An antibody Fv and its variants against a DUF1330 protein

The starting design is an antibody Fv modelled against a DUF1330 domain-containing protein from Betaproteobacteria, with loops from both chains resting on a largely helical face. All structures and binding effects described here come from prediction, not measurement.

Target: MAAYLVVDTLLDNPERYEQYKLRAKPLVEQYGGEYLARGGNMTLKETDLWTPSRLVLIRFPDAETANRFYDSAEYQEVLQISKKSARRTMIVLEGL

Starting design: VH: QVQLQQSGPRLVRPSQTLSLTCAISGDSVSSSAYIWSWIRQSPSRGLEWLGRTLIQFGWYNDYAVSVKSRITVNPDTSRNQFTLQLNSVTPEDTALYYCARQNILSAGSIFDYWGQGTLVTVSS VL: QSALTQPASVSGSPGQSITISCTGTSSFNIGDNPVTWYQQHPDKAPKVLLYYYDKRPSGVSSRFSGSKSGNTASLTISGLQAEDQADYHCSSLDQDDDVVFGGGTKLTVL

Predicted structure:
Amino acid sequence: MAAYLVVDTLLDNPERYEQYKLRAKPLVEQYGGEYLARGGNMTLKETDLWTPSRLVLIRFPDAETANRFYDSAEYQEVLQISKKSARRTMIVLEGL
Amino acid sequence: QVQLQQSGPRLVRPSQTLSLTCAISGDSVSSSAYIWSWIRQSPSRGLEWLGRTLIQFGWYNDYAVSVKSRITVNPDTSRNQFTLQLNSVTPEDTALYYCARQNILSAGSIFDYWGQGTLVTVSS
Amino acid sequence: QSALTQPASVSGSPGQSITISCTGTSSFNIGDNPVTWYQQHPDKAPKVLLYYYDKRPSGVSSRFSGSKSGNTASLTISGLQAEDQADYHCSSLDQDDDVVFGGGTKLTVL
């Protein structure tokens, strides 16, 4: 069952967040992740629960792999850059 | 203090491989803070980013779609340099070639140090 | 052609201000990606003037300023001087973080 990493990002320091973007992409791909959307244009239909800022959608082979990516020592090091430069909601969503 | 010194042939025949070297002083090609890129410039297409090499969790390369099937960028840690190889060249590959450093720590994808440039002519 | 469109040339007299635009084509949205401006004199490598729209590195004159509105970034040079005669390039990133450059703008002073 494929799983999806869904990330909404509010950029506090966009220039520092570029470091995160460049370092994270190779690691996502090394774990078999495939970017399906990466900060693309959004047409908002309903925003009663929240208004997304910058959405990323990544497909992984399964939820276990997505969680291993997130929990990896390598990603946790890169993640510190995002914590210093952005506020994010990040979830692993199981697919059909 | 950081200096990028380019070397390589200036004339290459069509269908051959263009090979250039960028020697780094004042820094390390294996620093995870930096990305090492090749960029070329021609009157008809202006500046074009070709590709890059960087070390994160192993060596990783990214190549521009326009040259991806023909390009290789290789680091050489023992000589503190990185190379460009562009296969199957045509006269449209005639350009002024630069190596450049991207600093991902301070400003995202800024090219802050450049080599001196090498004009490569592809001609019979 | 380039995903970023710049005017091929602009001109101004010493002391005037000029603005060079860098606009994403209909298929290229700059979005929140950085825009960097480079100055290039003849026979020299490009030099960073501005990064992330309007930020100026140490040693770059405050006569150089930048902005971004919608899908257009702009470089403004105030108090034009003869040494400002050069080529000016913008760059940004696509969704894969590949670097894209504008076609370049030749500035002629007087």

Binder residues are marked HC (heavy chain) or LC (light chain), and unmarked residues belong to the target. Numbering runs sequentially along each chain and follows no antibody scheme.

CDR-H2 lies over target Arg23, Pro26 and Leu27, while CDR-H3 meets Gln19, Leu22 and Arg23. The light chain covers Pro14, Glu15 and Glu18 and reaches Arg38 on a strand. Each variant is made from and compared with the parent, the best design so far.

HC Phe57 rests against target Leu27, Glu74 and Val78. Is the HC Phe57→Ile variant a better binder than the parent?

Result: No, they are predicted to be on par, and the parent stays. Isoleucine keeps Leu27 and Glu74, trades Val78 for Tyr31, and hydrogen-bonds through its backbone to Gln30. A branched hydrophobic side chain apparently serves as well as a ring.

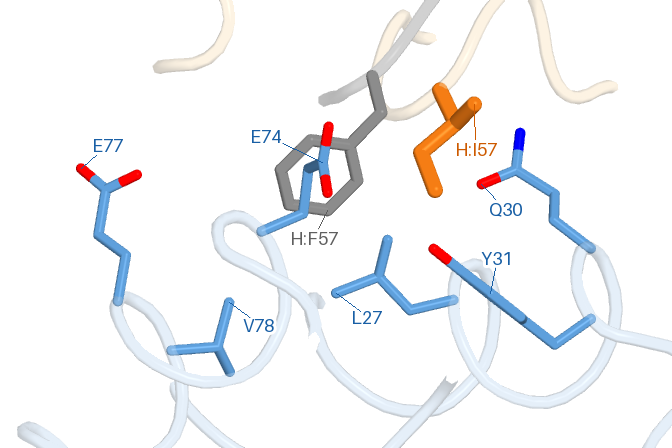
HC Phe57→Ile, with the old side chain gray, the new one orange, and target residues including Leu27, Tyr31 and Glu74 blue. In every panel, a dashed line is a polar contact in that particular model; some don't hold up in repeat predictions, and the text doesn't count them.

HC Gln56 lies against target Arg23 and hydrogen-bonds to it, while the backbone of HC Leu105 bonds to Gln19. Could HC Gln56→Trp/HC Leu105→His give a tighter hold?

Result: No, the modelled hold stays similar, and neither mutation is kept. Tryptophan covers Arg23 without the hydrogen bond, and histidine keeps the backbone bond while adding contact with Gln19. Small gains and losses may cancel.

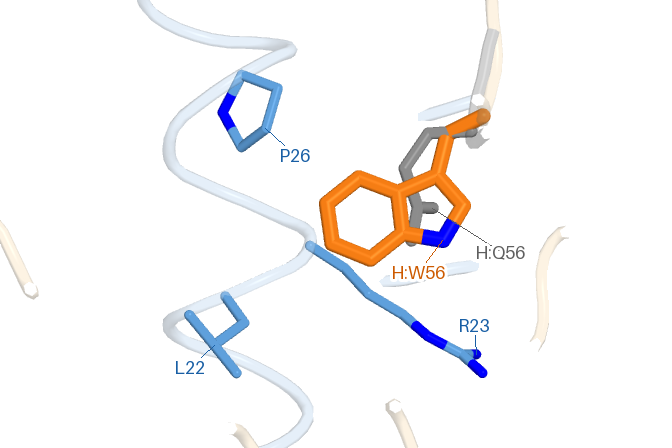
HC Gln56→Trp beside target Leu22, Arg23 and Pro26.

HC Ile104 sits on target Leu22 and Arg23, and LC Tyr52 spans Pro14, Glu15 and Glu18. How is binding affected by HC Ile104→Gln/LC Tyr52→Ile?

Result: Very negatively in the prediction, so the parent stays. No reliable binding arrangement emerges. Making a hydrophobic contact polar and removing a broad ring could each be costly, but their effects cannot be separated.

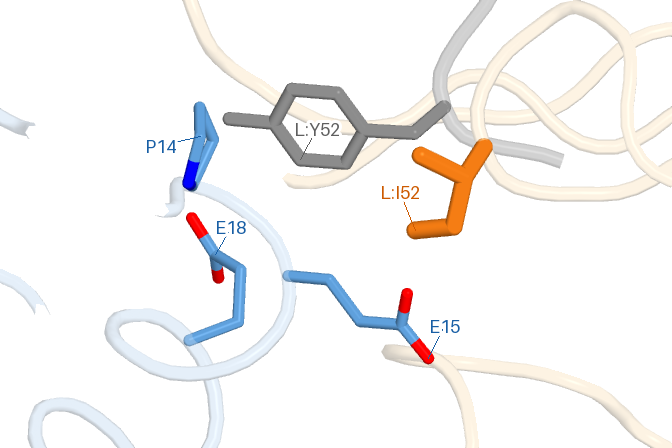
LC Tyr52→Ile beside target Pro14, Glu15 and Glu18.

LC Asp32, in CDR-L1, touches target Leu11. Does LC Asp32→Ile give the target a stronger partner?

Result: No, an equivalent one is predicted, and aspartate stays. Isoleucine only grazes Lys21 and Gly39. Elsewhere, polar links to Lys21 disappear, but so does an unfavorable approach of LC Asp97 to Glu18, and LC Leu93 gains contact with Leu22. These shifts may balance.

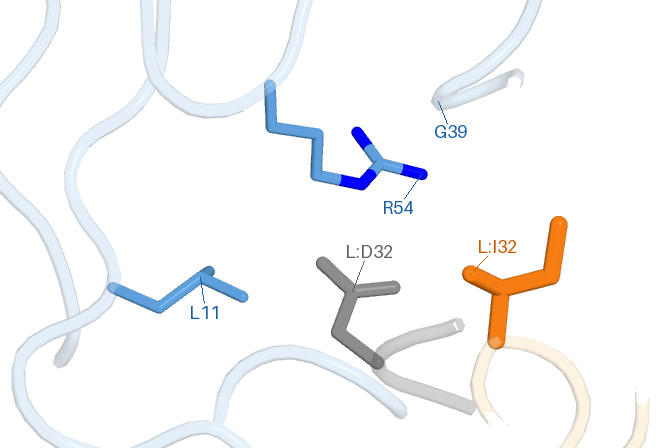
LC Asp32→Ile with target Leu11, Gly39 and Arg54.

HC Phe57 covers the patch around target Leu27, whereas HC Ser109 just brushes Leu22. Can HC Phe57→Gly/HC Ser109→Gly out-bind the parent?

Result: No, it is predicted to fall short and is set aside. Its placement on the target is uncertain. Stripping the side chain from the Leu27 patch is a plausible cause, although neither mutation is tested alone.

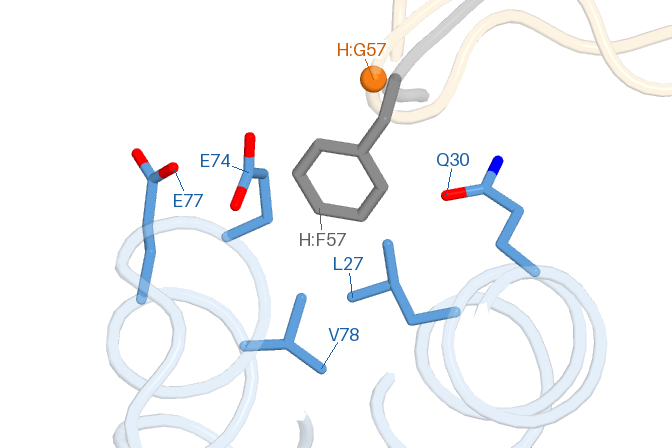
HC Phe57→Gly with target residues including Leu27, Glu74 and Val78.

Consider HC Gln56 again, with its hydrogen bond and packing against target Arg23. How should we characterize binding after HC Gln56→Gly?

Result: Predicted binding is greatly impaired, and glutamine stays. The model finds no dependable fit. Since tryptophan is tolerated here, that particular hydrogen bond seems dispensable. Glycine more likely removes needed packing or makes CDR-H2 too flexible.

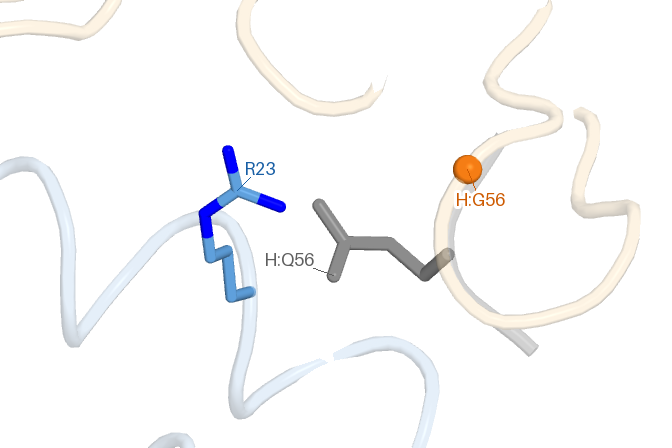
HC Gln56→Gly beside target Arg23.

In CDR-H3, HC Ile104 contacts target Leu22 and Arg23, and HC Ala107 skims Glu15. Is HC Ile104→Leu/HC Ala107→Ser a better binder than the parent?

Result: No, the two are computed to be level, so the parent stays. Leucine meets the same residues as isoleucine, and serine likewise skims Glu15. Both mutations roughly preserve size, which probably explains the tolerance.

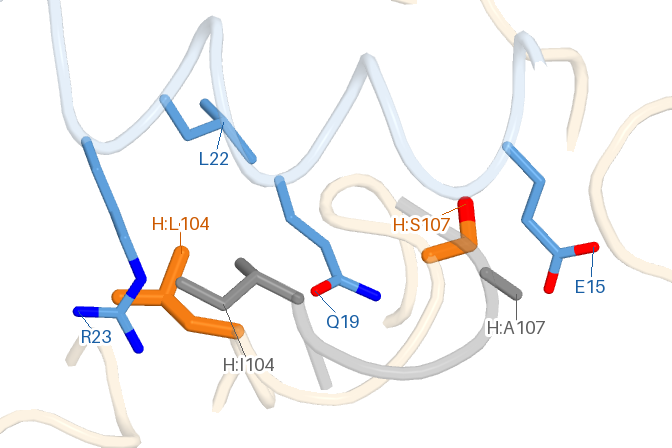
HC Ile104→Leu/HC Ala107→Ser with target Glu15, Gln19, Leu22 and Arg23.

HC Gln56 engages target Arg23, and HC Ala107 only just reaches Glu15. Could HC Gln56→Gly/HC Ala107→Pro tighten the hold?

Result: No, a far looser hold is predicted, and the pair is dropped. There is no trustworthy complex to inspect. The glycine mutation causes a large loss by itself, so we learn little about proline.

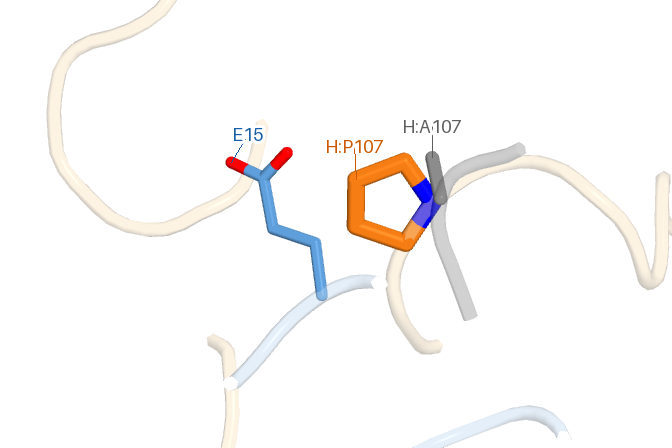
HC Ala107→Pro beside target Glu15.

HC Ala33, in CDR-H1, has no lasting target contact, while HC Phe57 meets Leu27, Glu74 and Val78. What does HC Ala33→Glu/HC Phe57→Lys do to binding?

Result: It weakens predicted binding, and the parent stays. The variant cannot be placed with confidence. Although lysine could in principle pair with Glu74, its charge may suit the hydrophobic neighbors poorly. The added glutamate could also contribute.

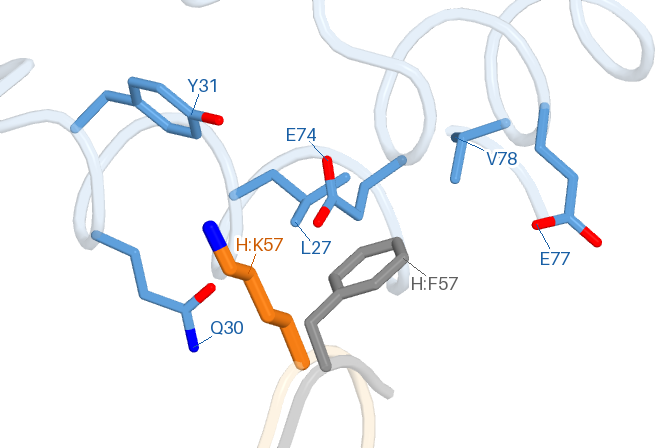
HC Phe57→Lys with target residues including Leu27, Glu74 and Glu77.

LC Asp96, in CDR-L3, lightly touches target Lys25 and Arg38, and HC Phe57 occupies the Leu27 patch. Does HC Phe57→Ile/LC Asp96→Ser make a stronger partner?

Result: Yes, a stronger partner is predicted, and it becomes the parent. Isoleucine nestles against Leu27, Tyr31 and Glu74, while serine remains at the fringe of Lys25 and Arg38. Because the isoleucine alone ties, the gain appears to need the serine. The contacts do not explain why removing an acid near two basic residues helps.

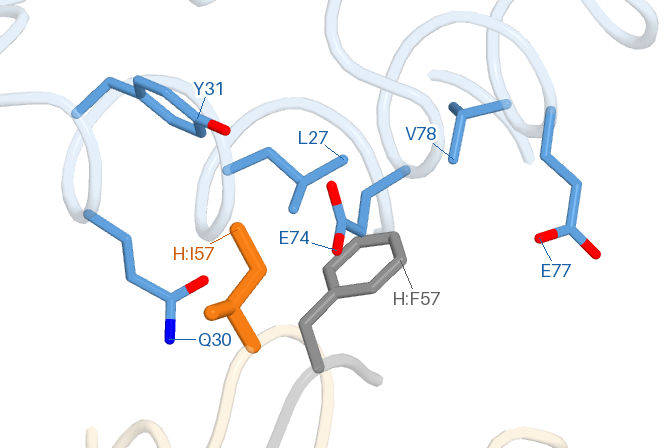
HC Phe57→Ile with target residues including Leu27, Gln30, Tyr31 and Glu74.

HC Ile35, in CDR-H1, makes no consistent contact with the target. Can HC Ile35→Tyr out-bind the new parent?

Result: Yes, in the prediction it can, and tyrosine is carried forward. It lies against Leu22 and hydrogen-bonds to that residue's backbone. HC Ala107 also settles onto Glu15, and LC Tyr52 bonds to the Glu15 backbone. The longer side chain probably bridges a gap that isoleucine cannot.

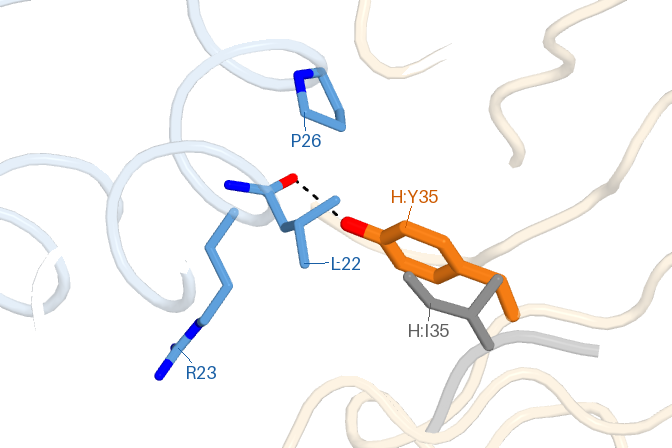
HC Ile35→Tyr beside target Leu22, Arg23 and Pro26.

HC Ser106 lies in CDR-H3 without any persistent target contact. How would you describe binding after HC Ser106→Ile?

Result: Predicted binding improves, and this variant becomes the parent. Isoleucine makes no persistent contact either, and some interactions disappear, including HC Tyr35 packing with Leu22 and the HC Leu105 bond to Gln19. The contacts leave the gain unexplained, though an effect on loop shape is possible.

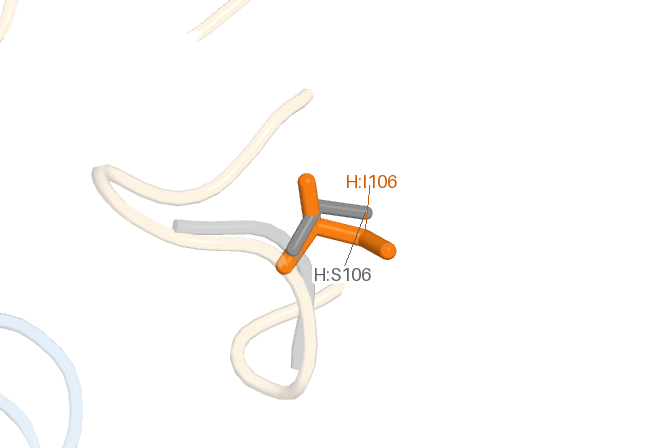
HC Ser106→Ile, with no target residue close enough to be drawn.

HC Ala107 now rests on target Glu15, and LC Leu93 on Leu22. Is HC Ala107→Lys/LC Leu93→Gln a better binder than the parent?

Result: No, it is predicted to be far poorer and is discarded. Lysine still touches Glu15 but forms no salt bridge, and glutamine exchanges the Leu22 contact for a hydrogen bond to Glu18. Either added bulk or lost hydrophobic contact might be responsible.

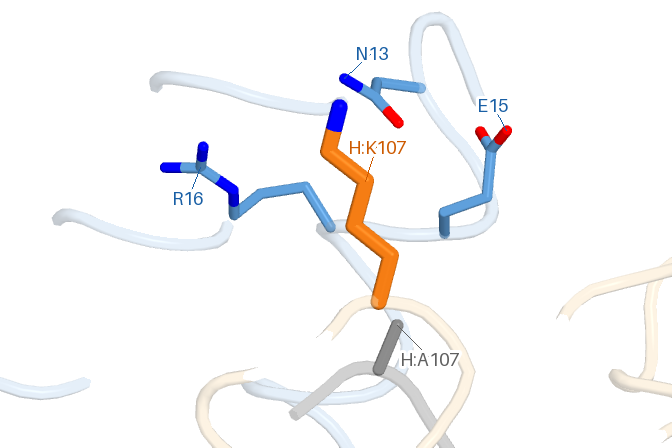
HC Ala107→Lys with target Asn13, Glu15 and Arg16.

Now take only the alanine that sits against target Glu15. Could HC Ala107→Lys by itself give a tighter hold?

Result: No, the modelled hold is far looser, and alanine stays. Lysine again touches Glu15 without a salt bridge, and it suffices for a large loss. With serine tolerated earlier, the likely lesson is that this position needs a small residue. A nearby opposite charge does not guarantee a useful pairing.

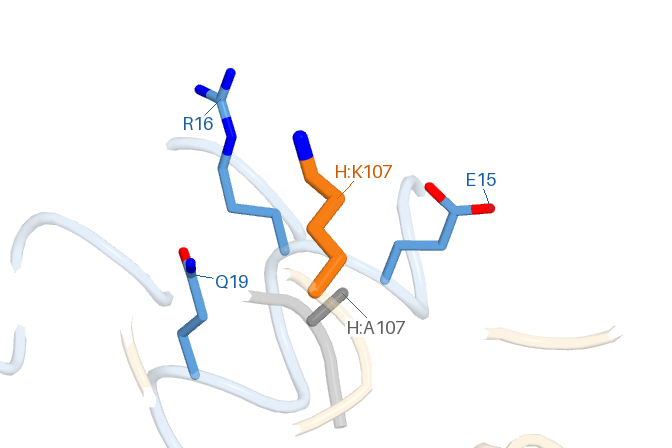
HC Ala107→Lys with target Glu15, Arg16 and Gln19.

HC Tyr35 bonds to the backbone of target Leu22, while LC Tyr52 bonds to that of Glu15 and leans on Glu15 and Glu18. How does binding respond to HC Tyr35→Lys/LC Tyr52→Phe?

Result: Predicted binding falls sharply, and both tyrosines stay. Lysine preserves the bond to Leu22. Phenylalanine covers Pro14, Glu15 and Glu18 but loses the hydrogen bond. The missing hydroxyl, a charge beside hydrophobic Leu22, or both could account for the loss.

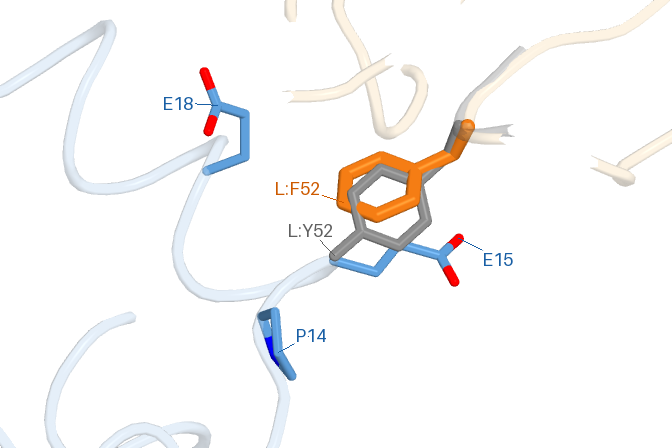
LC Tyr52→Phe beside target Pro14, Glu15 and Glu18.

HC Ser109 grazes target Leu22, and LC Ser96 grazes Lys25 and Arg38. Does HC Ser109→Gly/LC Ser96→Lys offer the target a stronger partner?

Result: Yes, it is computed to be stronger, and both mutations are kept. The new residues remain peripheral, but HC Leu105 regains its bond to Gln19, HC Ala107 reaches Glu18, and LC Asp97 meets Lys25, while HC Tyr35 loses its bond to Leu22. Lysine near two basic residues offers no obvious attraction, so the loops may be settling differently. Neither mutation can be credited alone.

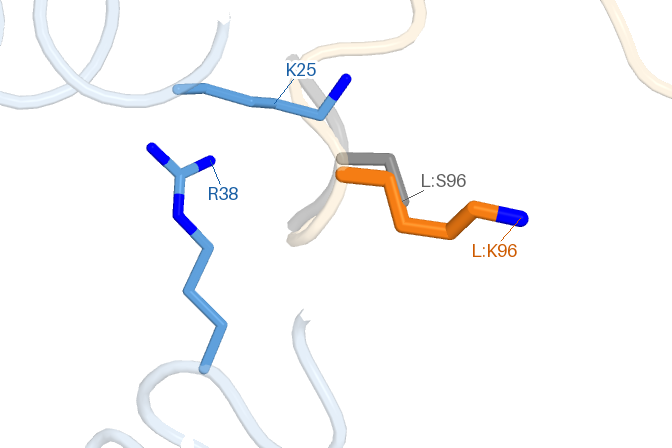
LC Ser96→Lys with target Lys25 and Arg38.

HC Trp59, in CDR-H2, makes only glancing contact with target Gln30. Can HC Trp59→Asp out-bind the parent?

Result: No, the prediction is a tie, and tryptophan stays. Aspartate touches Gln30 just as lightly, and HC Asp62 comes near the like-charged Glu29. Tolerance of so drastic a change suggests that this side chain contributes little to the interface.

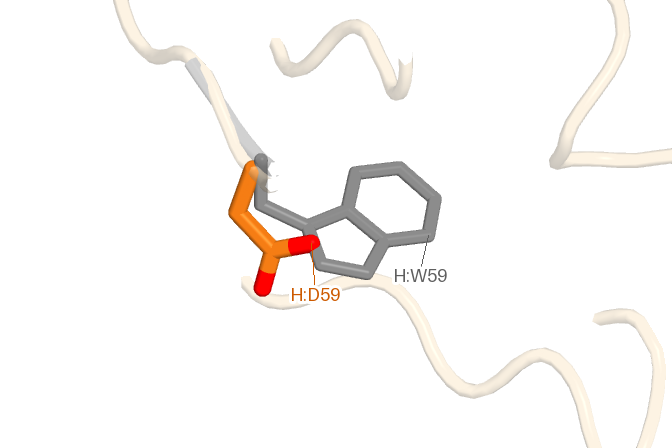
HC Trp59→Asp, with no target residue near enough to be drawn.

In the present parent, LC Asp32 scarcely reaches target Glu18. What is the binding outcome of LC Asp32→Ile in this setting?

Result: Predicted binding is essentially unchanged, and the parent stays. Isoleucine brushes Glu18, Lys21 and Gly39, apparently finding no hydrophobic pocket to fill.

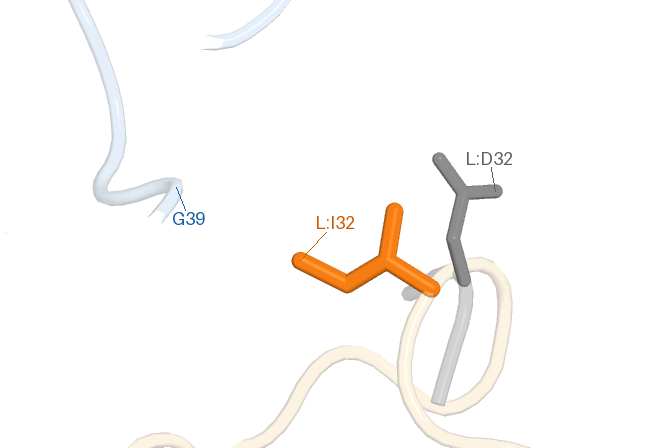
LC Asp32→Ile beside target Gly39.

The best design overall carries HC Ile35→Tyr/HC Phe57→Ile/HC Ser106→Ile/HC Ser109→Gly/LC Asp96→Lys. It is predicted to bind far better than the start, and its interface is modelled with confidence.

Final design: VH: QVQLQQSGPRLVRPSQTLSLTCAISGDSVSSSAYYWSWIRQSPSRGLEWLGRTLIQIGWYNDYAVSVKSRITVNPDTSRNQFTLQLNSVTPEDTALYYCARQNILIAGGIFDYWGQGTLVTVSS VL: QSALTQPASVSGSPGQSITISCTGTSSFNIGDNPVTWYQQHPDKAPKVLLYYYDKRPSGVSSRFSGSKSGNTASLTISGLQAEDQADYHCSSLDQKDDVVFGGGTKLTVL

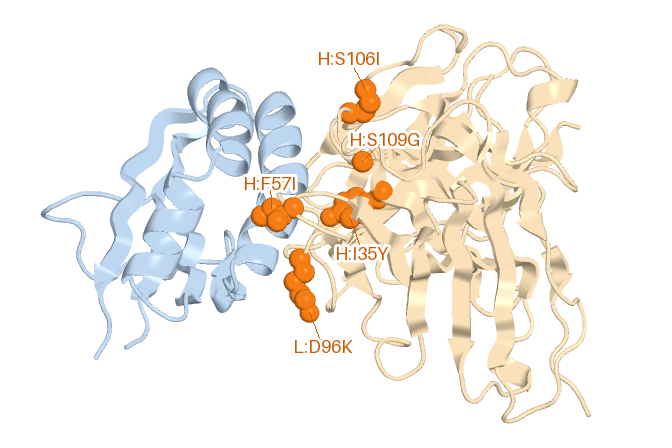
The whole final complex, with the target pale blue, the binder pale orange, and side chains that differ from the start as orange spheres.

What, then, does this target want from a binder? The predictions favor hydrophobic cover along its helical face: HC Ile104 and LC Leu93 on Leu22, HC Leu54 and HC Tyr60 on Pro26, and HC Ile57 on Leu27 and Tyr31, with HC Gln56 alongside. Leucine appears acceptable at HC 104, as does phenylalanine at HC 57. Around Pro14, Glu15 and Glu18, the favored arrangement pairs LC Tyr52 with a small residue at HC 107.

Polar partners complete the modelled interface. Salt bridges join LC Lys55 to Glu15, HC Asp62 to Lys25, and LC Asp97 to Arg38, while HC Tyr60 hydrogen-bonds to Lys25 and Glu29, although no variant tests these positions. The predictions also favor HC Tyr35, HC Ile106, and HC Gly109 together with LC Lys96, none of which makes a firm target contact in the final model.

The clearest things to avoid are glycine at HC 56 and lysine at HC 107. Paired mutations warn less firmly against glycine or lysine at HC 57, glutamine at HC 104, lysine at HC 35, and replacing LC Tyr52. The mutations tried at LC 32 and HC 59 make little difference to predicted binding.